Substitutions in a minibinder against diphthamide biosynthesis protein 3

The starting design is a helical, 94-residue minibinder that sits with helices 1, 3 and 4 against eukaryotic diphthamide biosynthesis protein 3.

Target sequence: MSVFHDEVEIEDFELDEETDTYYFPCPCGDRFSITKEDLENGEEVAMCPSCSLIIKVIYDKELFMSGEVIEAPPELKLQQAQS

Starting design: SNHNNGNRPLSREELAEVMAMIFYAVIIGDERLARRIYREYRRRGMTPALFRNAVRTARMRRERLRRKGKLRRYKRIMRRKLRRLKKKMKKRQQ

The predicted pose of the binder on its target:
């Protein structure tokens, strides 16, 4: 039965900025991969090209869609957080 | 050694599952168990290179989980996954 080997947060992936592809090491010696475009389309599965392992990618879909931050300067937000 | 009894080569799927078991054993902090699993399957397709890769990747994952304060929860999850895979592999050998 095909089940996720692991569930990995996108922050733990390494981004290749030339190809916009996120990579995470596979125990087989190759890498799991998922593109930025796939994440923007709501994909959650990173596959290894060499073996049958798959992982679920944990990410905030709002951050990968447009319209993430529109508002006040970071300095103002930090002052509010301190009080 | 008994020819053909319990020593048949692992399929690609079985090999990946043994790699995962080794990975889980390292995550839970039991590298002795990881070596025991390797020895059990070393004549069925598990190589030293595959073992080293699984251990290396698991150590990296374990450290990142530790830094994020998530290691205790993940150990519990990985222990359960390891148990399920061990049962699955034993059923296939019978």
């Amino acid at each position: 039965m095909s089940v996720f080997h692991d569930e990995v947060e996108i922050e733990d992936f390494e981004l290749d900025e030339e190809t916009d592809t996120y990579y995470f090491p596979c125990p087989c010696g190759d890498r799991f991969s998922i593109t930025k475009e796939d994440l923007e389309n709501g994909e959650e599965v990173a596959m290894c090209p060499s073996c049958s392992l798959i992982i679920k990618v944990i990410y905030d879909k709002e951050l990968f869609m447009s319209g993430e931050v529109i508002e006040a300067p970071p300095e103002l937000k930090l002052q509010q957080a301190q009080s | 050694s008994n020819h053909n009894n319990g020593n048949r080569p692992l399929s690609r799927e079985e090999l990946a599952e043994v790699m995962a078991m080794i990975f889980y054993a390292v995550i839970i902090g039991d590298e002795r168990l990881a070596r025991r699993i390797y020895r059990e399957y070393r004549r069925r397709g598990m190589t030293p290179a595959l073992f080293r890769n699984a251990v290396r990747t698991a150590r990296m994952r374990r450290e990142r989980l530790r830094r994020k304060g998530k290691l205790r929860r993940y150990k519990r999850i990985m222990r359960r996954k390891l148990r399920r895979l061990k049962k699955k592999m034993k059923k296939r050998q019978q």

Helix 1 lies against target loop residues His5, Pro27, Cys28 and Leu53. Helix 3 crosses the target's Pro27 loop and, with helix 4, offers basic side chains to target Asp6, Glu9 and Asp12. Residues not marked as the target's belong to the binder. Binding has not been measured, and every structure and outcome here is a computed prediction. Each step alters the incumbent, meaning the best design so far.

The short version for p.Tyr74Met with p.Arg84Met: likely better binding. In helix 4, Tyr74 gives up a hydrogen bond to the backbone of target Glu7, and methionine only grazes target Asp6. Position 84 has no lasting contact either way, and Arg61 leaves target Val8. The contacts do not explain the gain. Both substitutions carry forward.

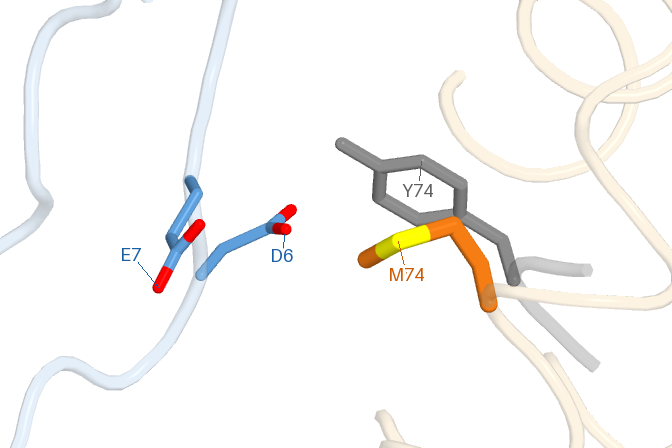
Substitution p.Tyr74Met near target Asp6 and Glu7, with the old side chain gray, the new one orange and target residues blue. Dashes in these pictures mark polar contacts in a single prediction; the discussion ignores those that don't recur across predictions.

What p.Ala54Leu with p.Lys68Ile does, basically, is sharply reduce predicted binding. In helix 3, Ala54 shares a backbone hydrogen bond with target Pro27, and Lys68 forms salt bridges with target Glu9 and Asp12. The variant cannot be placed reliably. Removing a positive charge from beside two carboxylates is a plausible cause, though leucine may contribute. The incumbent stays.

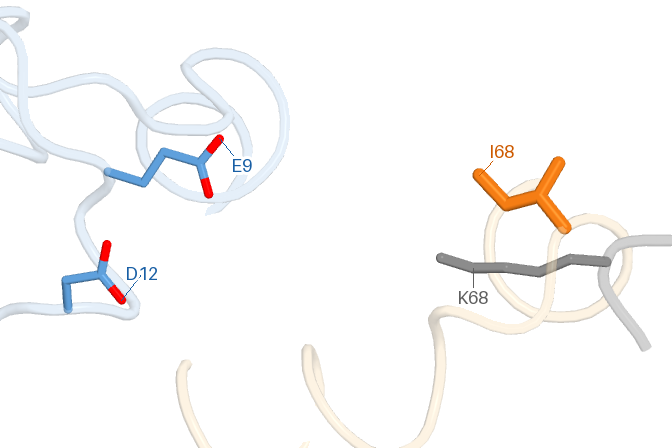
Substitution p.Lys68Ile beside target Glu9 and Asp12.

The variant with p.Phe23Leu and p.Thr57Trp is predicted to lose much of its affinity and is dropped. Phe23 in helix 1 rests on target His5 and Pro27, and Thr57 in helix 3 on target Cys26 and Pro27. No convincing arrangement emerges afterwards. Leucine may miss the ring packing, tryptophan may crowd the loop, or both.

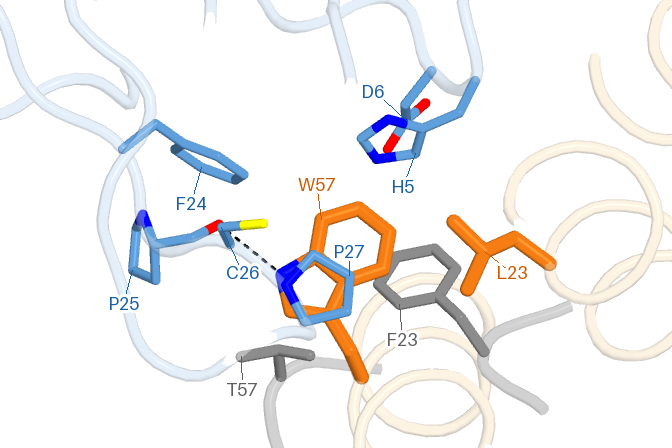
Substitutions p.Thr57Trp and p.Phe23Leu around target His5, Cys26 and Pro27.

Against the incumbent, the p.Ala20Ser variant wins on predicted affinity by a wide margin. Ala20 in helix 1 only brushes target His5 and Leu53, whereas serine hydrogen-bonds to that histidine, which loses its side-chain bond to Tyr24. Arg12 also picks up target Cys51, and Glu17 target Met1. A small hydroxyl seems to suit the space beside the imidazole ring. Ser20 is kept.

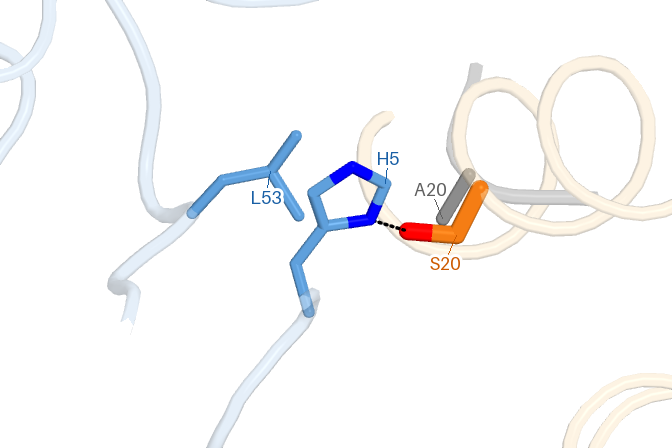
Substitution p.Ala20Ser with target His5 and Leu53.

Together, p.Glu13Phe and p.Tyr24Phe may render the binder far less potent at binding than the incumbent, by prediction. In helix 1, position 13 trades target Met1 for target Ser52. Phe24 still lies against target His5 but lacks the hydroxyl that bonds to its backbone. That missing bond could explain the drop, though the substitutions are not separated. Neither is kept.

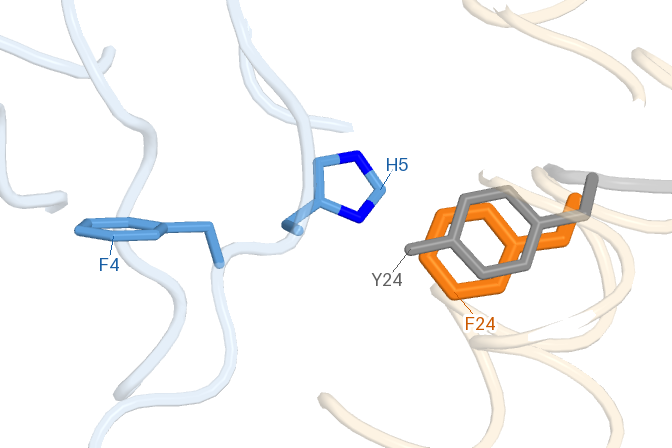
Substitution p.Tyr24Phe beside target Phe4 and His5.

The effect of p.Arg12Tyr with p.Glu13Ser on binding: probable impairment, and a large one. Arg12 in helix 1 bonds to the backbone of target Cys51 and lies along target Cys51 and Ser52, while Glu13 touches target Met1. Both replacements merely skim target Ser52, which suggests a looser hold at this end of the helix. The incumbent stands.

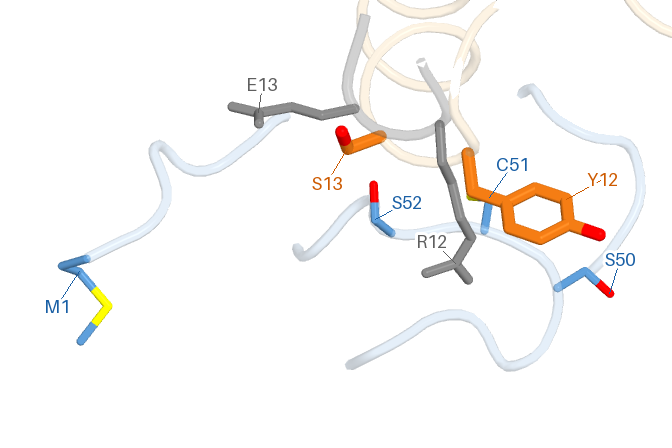
Substitutions p.Arg12Tyr and p.Glu13Ser near target Met1, Cys51 and Ser52.

The short version for p.Ala16Ile with p.Phe23Leu: likely much worse binding. In helix 1, Ala16 sits against target Leu53 and Phe23 against target His5 and Pro27, but the variant finds no dependable placement and is discarded. A second failure involving Leu23 hints that the aromatic ring matters, although branched isoleucine could also overfill alanine's space.

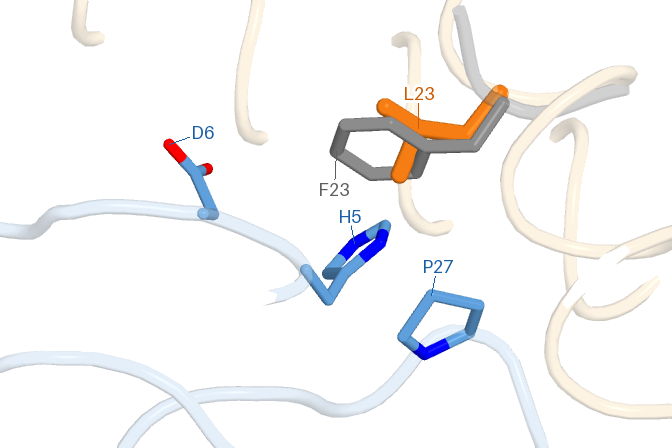
Substitution p.Phe23Leu, laid onto the earlier design's pose, with target His5, Asp6 and Pro27.

What p.Glu13Arg with p.Ala54Ile does, basically, is boost predicted binding. Ile54 keeps the backbone hydrogen bond with target Pro27 and adds packing against it, a natural match for a nonpolar side chain. Position 13 leaves target Met1 and scarcely reaches target Ser52, to which Arg12 now bonds. Thr57 loses target Cys26. The added packing may be what helps, but the substitutions arrive together, and both carry forward.

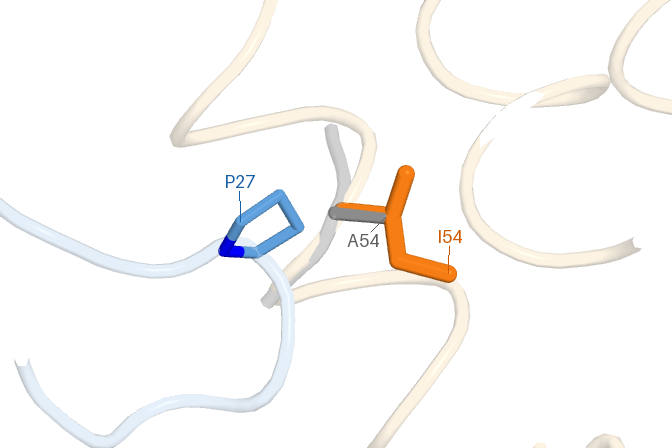
Substitution p.Ala54Ile beside target Pro27.

The variant with p.Arg12Tyr and p.Arg64Tyr loses a great deal of predicted affinity. Arg12 holds target Cys51 and Ser52, while Arg64 in helix 3 grips target Asp12 through a salt bridge, packing and a backbone hydrogen bond. With two tyrosines, no trustworthy complex results. Arginine's charge and flexible reach are presumably missed at one site or both. The incumbent remains.

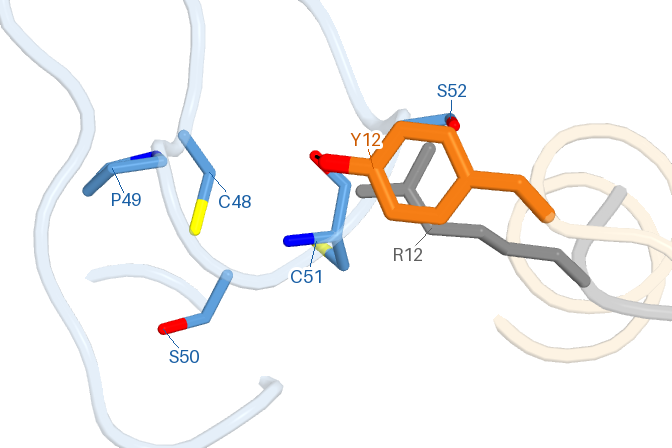
Substitution p.Arg12Tyr near target Ser50, Cys51 and Ser52.

Against the incumbent, the p.Ser20Asn variant loses on predicted affinity. Asparagine still hydrogen-bonds to target His5, but Arg12 loses its bond to target Ser52 and Arg64 its packing against target Asp12. The larger amide may nudge the binder out of its close fit, so size appears to matter alongside bonding. Ser20 stays.

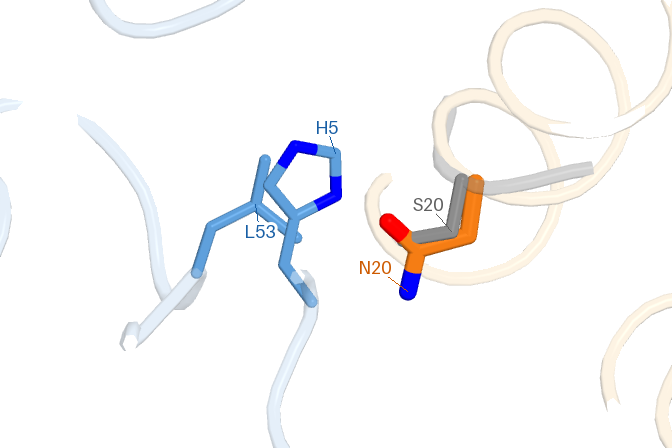
Substitution p.Ser20Asn with target His5 and Leu53.

Combining p.Arg13Glu and p.Lys86Leu is expected to leave the binder about as potent as the incumbent, which is retained. Position 13 loses only a glancing touch on target Ser52, and position 86 in helix 4 has no stable contact either way. Tolerance of this charge reversal suggests that Ile54 supplies the earlier gain, provided Leu86 is not masking an effect.

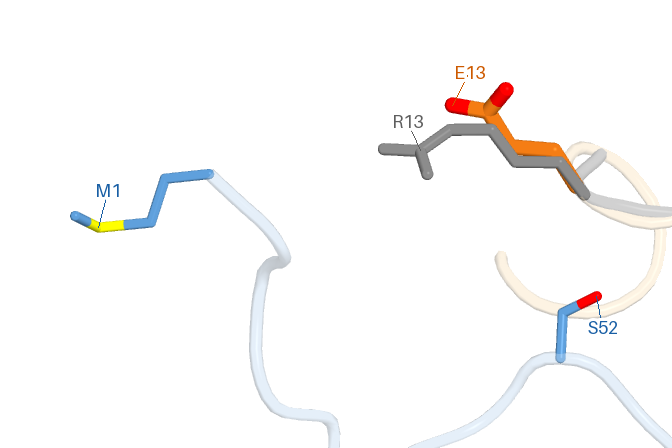
Substitution p.Arg13Glu near target Met1 and Ser52.

The effect of p.Tyr24Asn on binding: probable severe impairment. Tyrosine both packs against target His5 and bonds to its backbone, whereas asparagine makes no lasting contact. Although polar, it is apparently too short to bridge the gap. This single substitution shows the weight of Tyr24 in the model, and tyrosine stays.

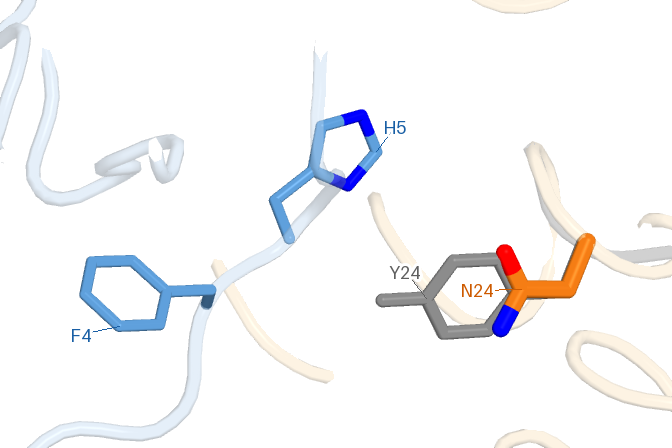
Substitution p.Tyr24Asn beside target Phe4 and His5.

The short version for p.Ser20Ala with p.Ile54Ala: likely far worse binding. Restoring the original alanines removes the serine's hydrogen bond to target His5 and the isoleucine's packing against target Pro27, though the backbone bond there survives. Thr57 regains target Cys26, and Arg12 loses its bond to target Ser52. The result agrees with the earlier gains, and the incumbent holds.

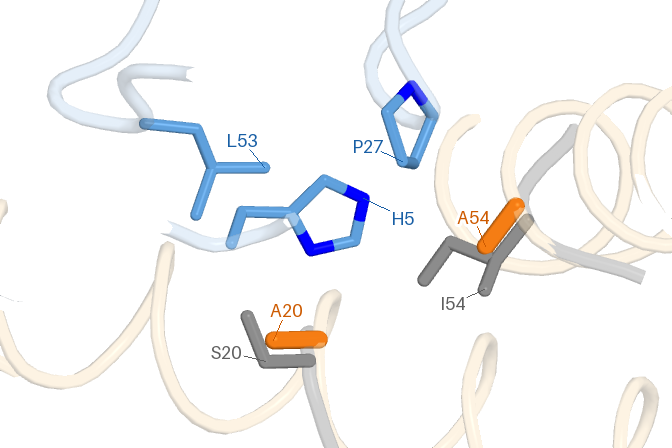
Substitutions p.Ile54Ala and p.Ser20Ala with target His5, Pro27 and Leu53.

What p.Glu17Gln with p.Tyr24Phe does, basically, is greatly reduce predicted binding, so neither is kept. Position 17 in helix 1 has no persistent contact before or after. Phe24 again packs against target His5 without bonding to its backbone, and the hydrogen bonds from Arg12 to target Ser52 and from Ile54 to target Pro27 also go. The missing hydroxyl is the likelier cause, though it is not tested alone.

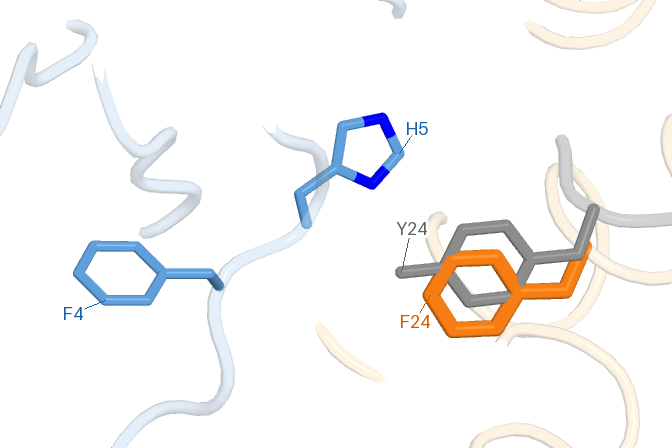
Substitution p.Tyr24Phe with target Phe4 and His5.

The p.Lys70His variant of the binder loses predicted affinity. Lys70 in helix 4 forms a salt bridge with target Glu9, which histidine hardly reaches. Being shorter and mostly uncharged at neutral pH, histidine is probably a poorer partner for the carboxylate. Lysine stays.

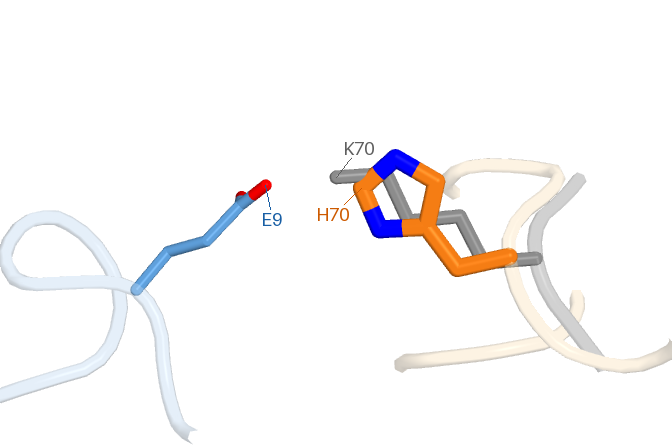
Substitution p.Lys70His beside target Glu9.

Against the incumbent, the p.Ile54Trp variant loses heavily on predicted affinity and is set aside. Tryptophan spreads over target Pro25, Cys26 and Pro27, but the backbone hydrogen bond disappears and the binder shifts. Despite new contacts elsewhere, Met19 comes off target Cys28 and Phe23 off target Pro27. The indole seems too bulky to preserve the fit around this loop.

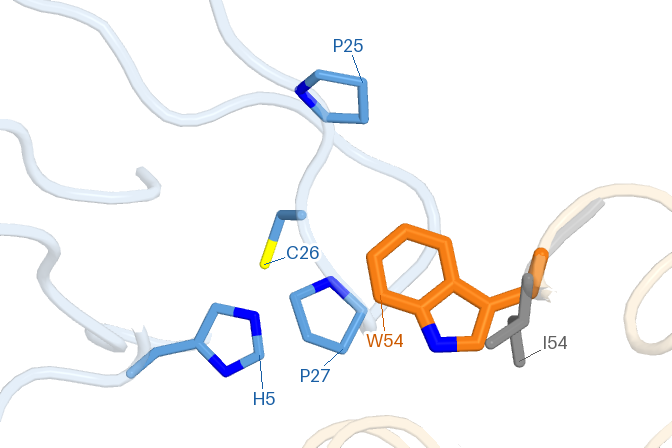
Substitution p.Ile54Trp, with the old binder laid onto the new pose, near target Pro25, Cys26 and Pro27.

The best design overall carries p.Glu13Arg, p.Ala20Ser, p.Ala54Ile, p.Tyr74Met and p.Arg84Met. It is predicted to bind far better than the start, and its interface is modelled with confidence.

Final design: SNHNNGNRPLSRRELAEVMSMIFYAVIIGDERLARRIYREYRRRGMTPALFRNIVRTARMRRERLRRKGKLRRMKRIMRRKLRMLKKKMKKRQQ

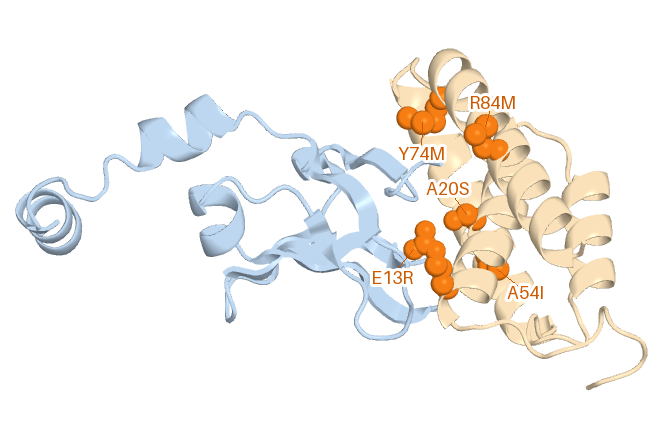
The final complex, with the target pale blue, the binder pale orange and side chains that differ from the start as orange spheres.

The predictions favor a binder that surrounds target His5 with a small hydrogen-bonding side chain at position 20, tyrosine at 24 and probably an aromatic ring at 23. Against target Pro27, they favor a medium-sized nonpolar residue at 54 that preserves the backbone hydrogen bond. Isoleucine serves, while leucine appears only in a failed pair. Arg61, Arg64, Lys68 and Lys70 supply long, positive side chains for target Asp6, Glu9 and Asp12, though only Lys70 is tested alone. Arg12 appears useful against target Cys51 and Ser52.

The predictions argue against asparagine at 20 or 24, tryptophan at 54 and histidine at 70. Paired substitutions also caution, less firmly, against removing the Tyr24 hydroxyl, enlarging Ala16 or Thr57, and giving up the basic side chains at 12, 64 and 68.